The target was the bacterial large ribosomal subunit protein bL21.

Target sequence: MYAIVEAGGKQHKVEVGQRVLVERIWPEAEAGTQVTFDRVLLVRTDQAVRLGNPTVAGATVKATVLRPLRGEKVIVFKKKRRKQYRRTKGHRQNLFEVRIDAIEA

Starting minibinder sequence: HESDDEEEIEELYEEFVEEVEELLDNAPDLSPEEKKEIIQRLIEIFRRFKKIFSKLGSPEVKKLLKTMAKVIDYFEEEYEDQ

In silico complex, binder last:
């Protein structure tokens, strides 16, 4: 069973037991905190794939925060931390590494 | 007519799901060229779905189109530059 979830404007394919790097979308979470992805775009069950409308109704993905991380957002060809950015100044992303505990669909 | 469009939407939905299953289940066995071909078929299915949907105007189907687009974005990013 897999799911595709949306977190922080990015999509992630997840399955139980997988470790995934995601933006910190849970402001009070820390290592050991149980968190939920509630924006499930797609679920692959034994029977079928279900697409969300816009999310899959009744589907959630449960995970545990393993550790905080800081990601690097430097473009490979340039060393500056901000290039052609139109929203805010570029900075390292604050990430969590999470372990997927359950996909409930 | 309207019933023909509804049948085509159902077929396109099933085609989209089948191509997504191929990428999700079989990616390790696919060449980079095969992955790109499947993504292009997803994009074409999306365009056909969008064209029919614009005639019908259903808000629920519009939300489905947004999800399809995000799923395509996931695969395009995942297999970028292969």
């Amino acid at each position: 069973m897999y799911a595709i979830v949306e977190a922080g404007g990015k999509q992630h394919k997840v399955e139980v037991g997988q470790r995934v790097l995601v933006e910190r979308i849970w402001p009070e979470a820390e290592a050991g905190t149980q968190v939920t992805f509630d924006r499930v775009l797609l679920v692959r069950t034994d029977q079928a794939v279900r697409l969300g409308n816009p999310t899959v109704a009744g589907a959630t993905v449960k995970a545990t925060v393993l550790r905080p991380l800081r990601g690097e957002k430097v473009i490979v060809f340039k060393k500056k931390r901000r290039k052609q950015y139109r929203r805010t100044k570029g900075h390292r992303q604050n990430l969590f590494e999470v372990r997927i505990d359950a996909i409930e669909a | 007519h309207e019933s023909d469009d509804e049948e085509e939407i159902e077929e396109l939905y099933e085609e989209f799901v089948e191509e997504v299953e191929e990428l999700l289940d079989n990616a390790p066995d696919l060449s980079p060229e095969e992955k790109k071909e499947i993504i292009q078929r997803l994009i074409e299915i999306f365009r056909r779905f969008k064209k029919i949907f614009s005639k019908l105007g259903s808000p629920e189907v519009k939300k489905l189109l947004k999800t399809m687009a995000k799923v395509i974005d996931y695969f395009e990013e995942e297999y970028e530059d292969q």

All structures and binding outcomes described here were computed, and none was measured.

## Round 1: E21V

E21V was predicted to boost binding, and the variant became the running best. Glu21, in the binder's first helix, had packed against target Arg44 and Val49 and formed a salt bridge with the arginine. Valine gave up the bridge but kept the packing. Elsewhere, binder Leu24 gained contact with target Leu42, while binder Tyr13 lost its hydrogen bond to the backbone of target Leu51. A compact nonpolar group probably suited Val49 better than a carboxylate did.

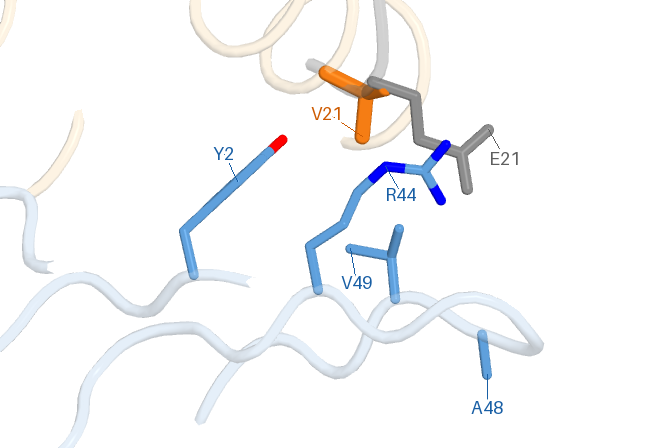
E21V beside target Tyr2, Arg44 and Val49, with the old side chain gray, the new one orange and target residues blue. Throughout, dashed lines are the polar contacts of just the one model drawn; the discussion ignores those that don't recur across predictions.

## Round 2: V17L+K63G

V17L+K63G was predicted to stabilize the complex, and both mutations were carried forward. Leu17 lay against target Val49 and Leu51, as valine had. In the binder's third helix, Lys63 had rested on the target loop at Asn53 and Pro54. Gly63 instead hydrogen-bonded to Asn53 through its backbone, as binder Glu60 now did too. Removing the side chain may have let the helix approach the loop, although the leucine could also have contributed.

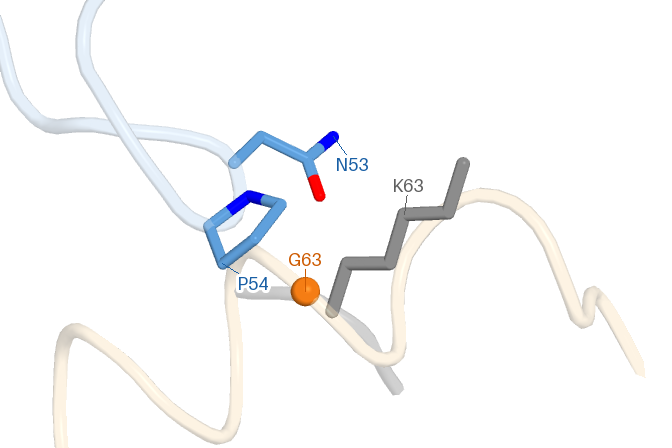
K63G beside target Asn53 and Pro54.

## Round 3: L17F+E60D+V61D+L64M

Predicted binding diminished sharply with L17F+E60D+V61D+L64M. Phe17 and Met64 retained their predecessors' contacts, but Asp61 lost a marginal contact with target Asn53, and the backbone hydrogen bonds from binder positions 60 and 63 to that residue disappeared. Aspartate favors helices poorly, so the substitutions may have unsettled this stretch, though no single mutation could be blamed.

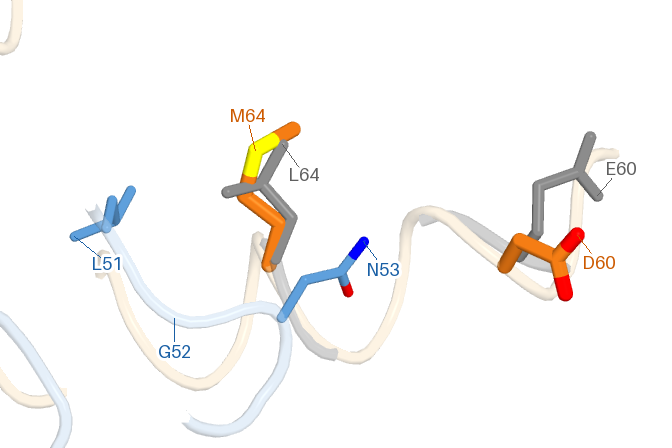
L64M and E60D near target Leu51, Gly52 and Asn53.

## Round 4: L24I+L64I+Y74E+E77Q

The combination L24I+L64I+Y74E+E77Q was predicted to destabilize the complex severely. Binder Leu24 had packed against target Tyr2, Ile4, Lys13 and Leu42, with a backbone hydrogen bond to Lys13. Isoleucine kept only the packing on Tyr2 and Lys13. Glu74 reached target Ile4 and the Lys13 backbone but lost the tyrosine's broad contact with the strand from Gln11 to Lys13. Ile64 left target Leu51, and Gln77 lost a faint contact with target Lys10. Poorer coverage of the strands was a plausible cause.

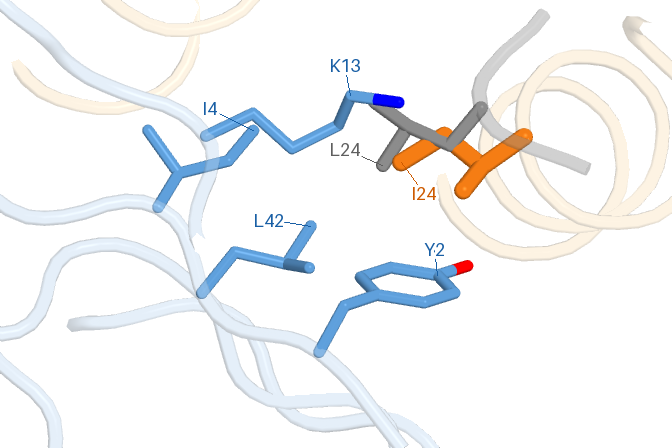
L24I among target Tyr2, Ile4, Lys13 and Leu42.

## Round 5: E60N+Y74Q

E60N+Y74Q was predicted to diminish binding greatly, and the variant could not be placed on the target with confidence. In the running best, Glu60 had bonded to target Asn53 and Tyr74 had covered target Gln11, His12 and Lys13. Glutamine lacks a flat ring to lay across a strand, but the new contacts were unknown and either mutation could have been responsible.

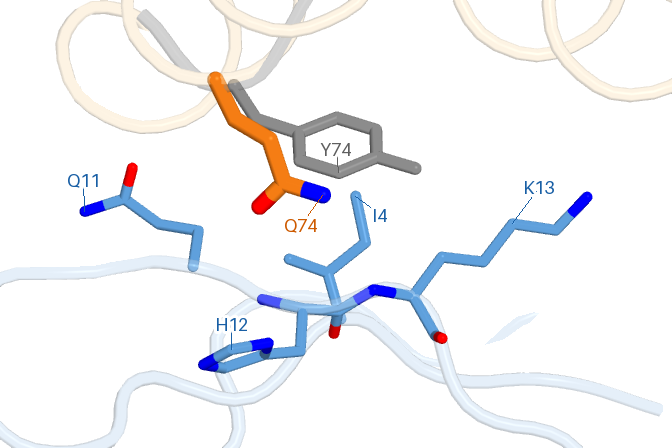
Y74Q, with the variant overlaid on the earlier pose, near target Gln11, His12 and Lys13.

## Round 6: M68A

On its own, M68A was predicted to destabilize the complex. Binder Met68 had only grazed target Leu51, and alanine made no lasting contact. Binder Tyr13 regained its hydrogen bond to the Leu51 backbone, but binder Leu17 slipped off Leu51 and Gly63 lost its bond to target Asn53. These indirect changes suggested that bulk at position 68 supported the neighboring interface residues.

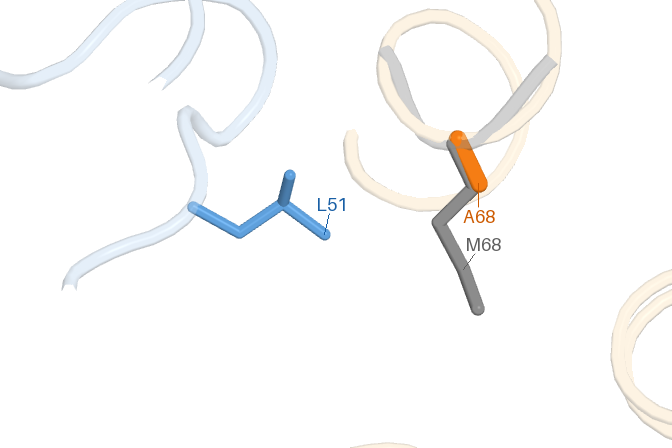
M68A beside target Leu51.

## Round 7: Y13L+E60R+L64R+K70Q

A steep fall in predicted binding followed Y13L+E60R+L64R+K70Q. Leu13 lost the tyrosine's contact with target Leu51, and Arg60 no longer bonded to target Asn53, although Arg64 added a hydrogen bond to the Leu51 backbone. Gln70 still packed on target Gln11 and Leu41, but the lysine's salt bridge with target Glu6 became a neutral hydrogen bond. Removing a positive charge near target Arg39 evidently did not rescue the variant. The whole binder shifted, obscuring individual effects.

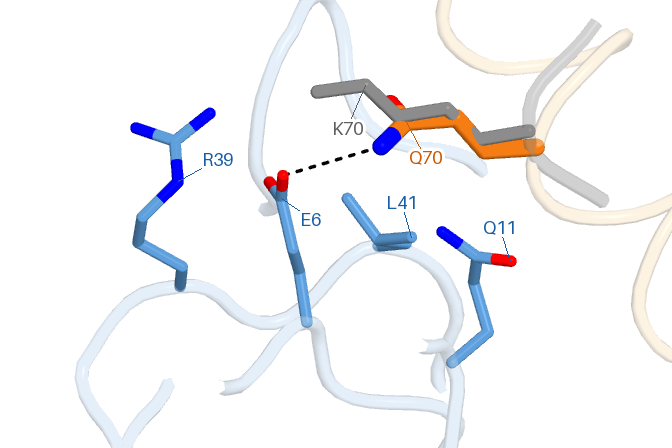
K70Q among target Glu6, Gln11, Arg39 and Leu41.

## Round 8: F16M

F16M left predicted binding essentially unchanged and was not kept. Methionine lost the phenylalanine's packing on target Leu51, and binder Tyr13 also drew away from it. Binder Met68 moved onto Leu51 and binder Val71 onto target Ile4, perhaps compensating. The ring at position 16 thus appeared dispensable.

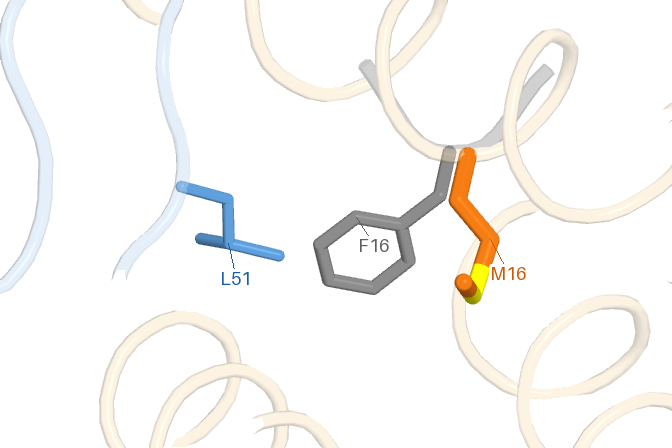
F16M beside target Leu51.

## Round 9: L17M+E60Q

The complex was predicted to be about as stable with L17M+E60Q, so the running best stood. Met17 covered target Val49 and Leu51 much as leucine had, and Gln60 preserved the hydrogen bond to target Asn53. That bond came from the binder's backbone, which probably explained why the charge could be spared.

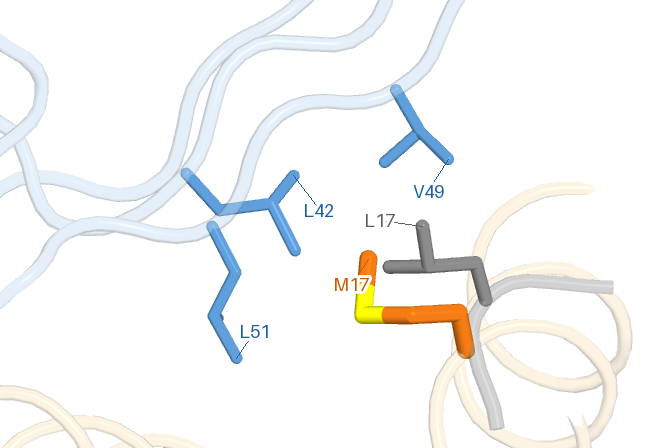
L17M near target Leu42, Val49 and Leu51.

## Round 10: T67A

T67A made no appreciable difference to predicted binding and was set aside. Alanine still nestled against target Leu51, Gly52 and Pro54, but lost the threonine's packing on Leu41 and its hydrogen bond to the Pro54 backbone. Binder Val71 gained contact with target Ile4, and binder Glu77 formed a salt bridge with target Lys10. A methyl group seemed sufficient against this loop.

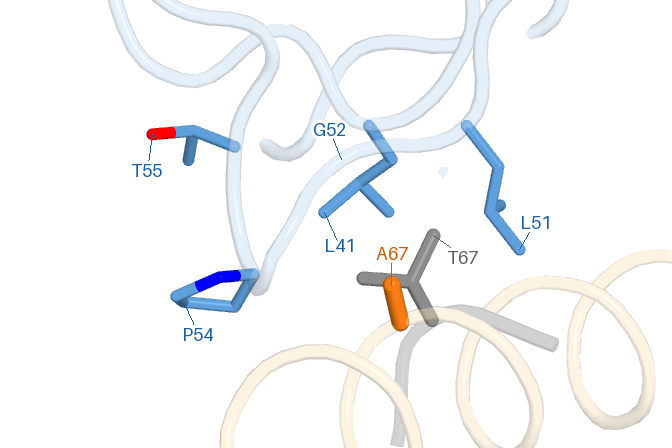
T67A among target Leu41, Leu51, Gly52 and Pro54.

## Round 11: V21I+L64G

V21I+L64G was predicted to diminish binding. Ile21 kept target Val49 but lost Arg44. Gly64 gave up the leucine's packing on target Leu51 and Asn53, and the backbone bonds from binder positions 60, 63 and 64 to Asn53 all vanished. A second consecutive glycine may have made the helix too flexible, though its effect was not separated from the isoleucine's.

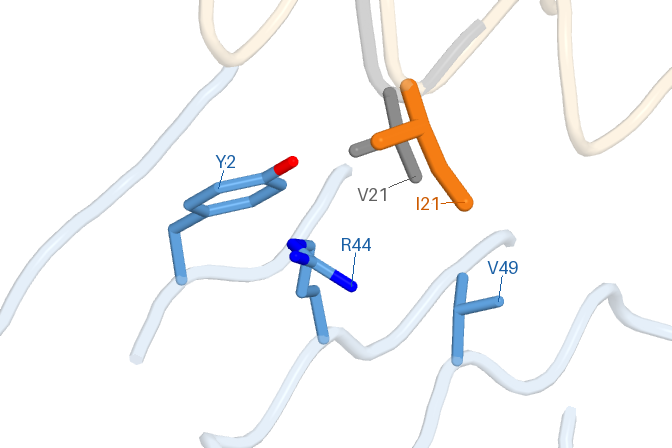
V21I near target Tyr2, Arg44 and Val49.

## Round 12: S3E+L64I

With S3E+L64I, the predicted stability of the complex hardly moved, and the running best was retained. Binder position 3, in a loop, stayed clear of the target. Ile64 lost contact with target Leu51 while keeping its packing and backbone bond to Asn53. Reaching Leu51 from this position therefore seemed optional, and isoleucine alone was unlikely to explain round 4.

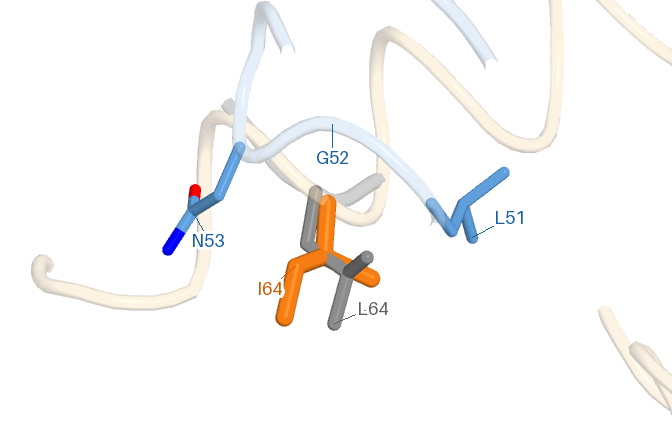
L64I beside target Leu51, Gly52 and Asn53.

## Round 13: V21I+E60D+L64Q+T67I

V21I+E60D+L64Q+T67I was predicted to destabilize the complex substantially. Ile21 again lost target Arg44, and Gln64 kept its backbone bond to target Asn53 but none of the leucine's packing. Ile67 retained the threonine's packing partners without the hydrogen bond to target Pro54. As in round 3, Asp60 and Gly63 failed to bond to Asn53. Extra bulk at position 67 may have held the loop away, but the other mutations were also suspects.

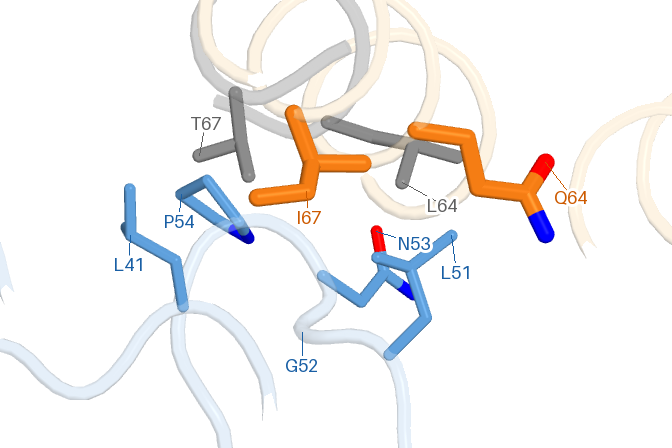
T67I and L64Q near target Leu51, Gly52, Asn53 and Pro54, with the old binder overlaid on the new pose.

## Round 14: D25E+V61Y+L64I+T67A

D25E+V61Y+L64I+T67A was predicted to boost binding, and all four mutations entered the running best. Like the aspartate, Glu25 packed against and hydrogen-bonded to target Tyr2 and formed a salt bridge with target Arg44. Tyr61 made no persistent target contact, while Ile64 and Ala67 behaved as in rounds 12 and 10, where neither had brought a gain. Binder Val71 picked up target Ile4, but Val21 lost target Arg44 and Leu24 lost target Leu42. The contacts did not clearly explain the improvement.

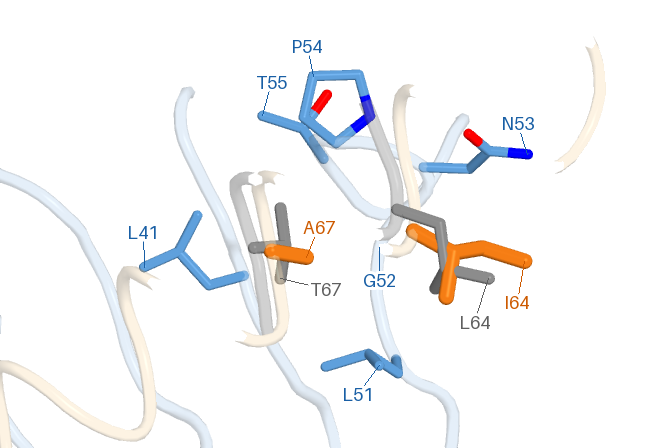
T67A and L64I near target Leu41, Leu51, Gly52, Asn53 and Pro54.

## Round 15: F16Y+V20S+L24F+G63Y

Binding was predicted to diminish markedly with F16Y+V20S+L24F+G63Y. Tyr16 stayed on target Leu51, Ser20 lost a slight contact with target Leu42, and Phe24 added Leu42 to the leucine's partners. Tyr63 packed on target Asn53 and Pro54, but the backbone bonds from binder positions 60 and 63 to Asn53 were lost. The ring may have wedged helix and loop apart, though the other mutations could have added to the cost.

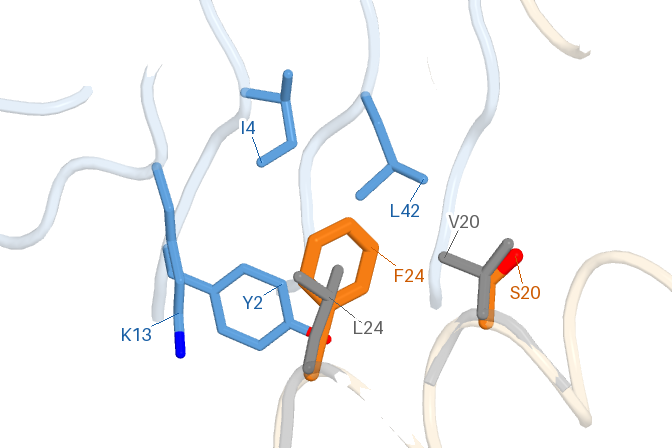
L24F and V20S near target Tyr2, Ile4, Lys13 and Leu42.

## Round 16: F16W+M68V

F16W+M68V had little effect on predicted binding and was not adopted. Trp16 packed on target Leu51 as phenylalanine had, and Val68, like methionine, merely brushed it. Position 16 again looked tolerant, and valine perhaps supplied the support that alanine had lacked at position 68.

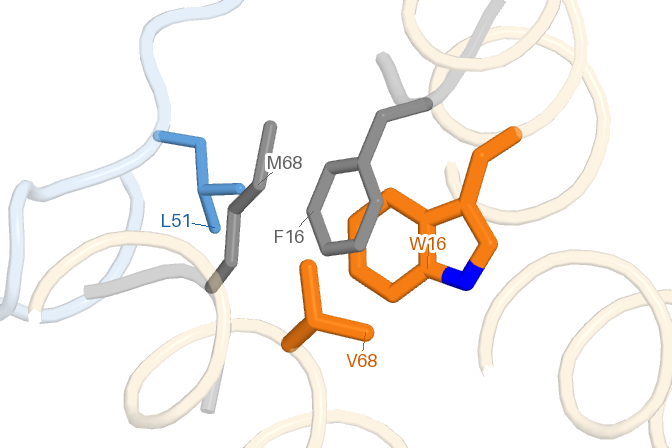
F16W and M68V beside target Leu51.

## Round 17: V21T+L24E+I64L+E77D

V21T+L24E+I64L+E77D was predicted to destabilize the complex. Thr21 largely withdrew from target Val49. Glu24 formed a salt bridge with target Lys13 but surrendered the backbone bond to it and the packing on target Ile4. Leu64 regained target Leu51, and Asp77 lost a weak contact with target Lys10. The polar groups at positions 21 and 24 were probably poor substitutes for nonpolar packing, despite the new ion pair.

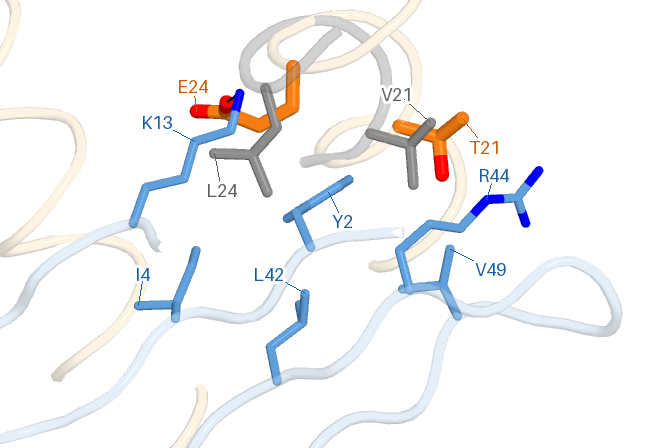
L24E and V21T near target Tyr2, Ile4, Lys13, Arg44 and Val49.

## Round 18: G63L+E80K

For G63L+E80K, the prediction was greatly diminished binding. Binder position 80, in a loop, had no stable target contact before or after. Leu63 packed on target Asn53 and Pro54, but the backbone bonds from binder positions 60, 63 and 64 to Asn53 disappeared, and binder Ala67 left target Gly52. Crowding at position 63 was the likeliest cause, consistent with the lysine and tyrosine seen there earlier.

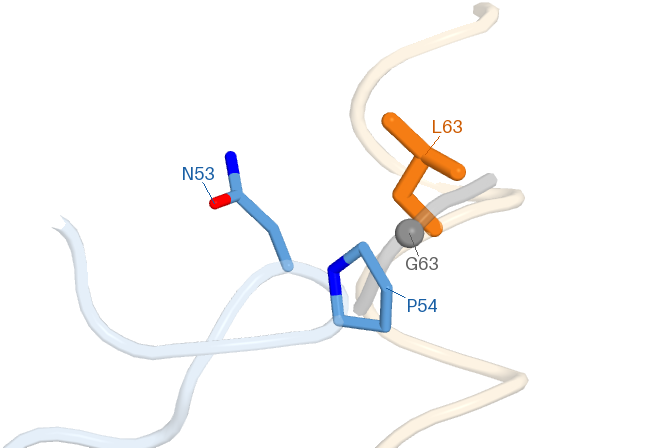
G63L beside target Asn53 and Pro54.

## What the predictions favored

The best design overall came from round 14 and carried V17L+E21V+D25E+V61Y+K63G+L64I+T67A. Its interface was modelled with confidence, and it was predicted to bind far better than the starting design.

Final sequence: HESDDEEEIEELYEEFLEEVVELLENAPDLSPEEKKEIIQRLIEIFRRFKKIFSKLGSPEYKGILKAMAKVIDYFEEEYEDQ

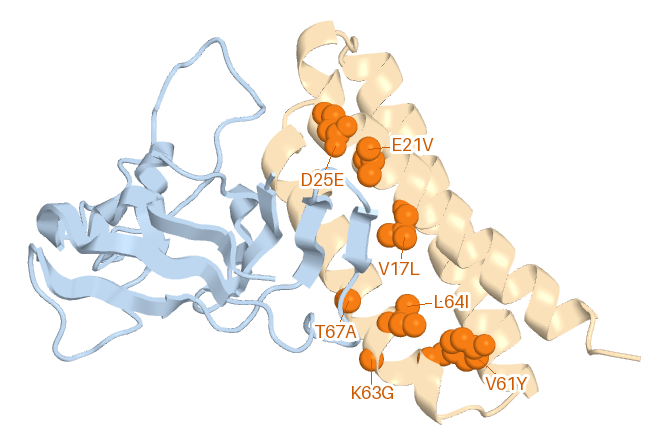
The final complex, with the target pale blue, the binder pale orange and the side chains that differ from the start as orange spheres.

The predictions favored a first helix that presented nonpolar side chains to the target's strands. Binder Tyr13 and the tolerant position 16 covered target Leu51, leucine or methionine at 17 spanned Val49 and Leu51, valine at 21 met Val49, and leucine at 24 lay against Tyr2, Ile4 and Lys13. An acidic residue at 25 engaged target Tyr2 and Arg44.

In the third helix, they favored a close backbone approach to target Asn53, with glutamate or glutamine at binder position 60, glycine at 63, leucine or isoleucine at 64, and alanine or threonine at 67. Farther along, binder Lys70 paired with target Glu6, Val71 touched Ile4, and Tyr74 covered Gln11 through Lys13.

The predictions disfavored alanine at 68 and, on evidence from combined mutations, bulk at 63, glycine at 64, aspartate at 60, polar residues at 21 or 24, and loss of the ring at 74. Added side-chain contacts did not appear to repay the loss of the backbone hydrogen bonds to target Asn53.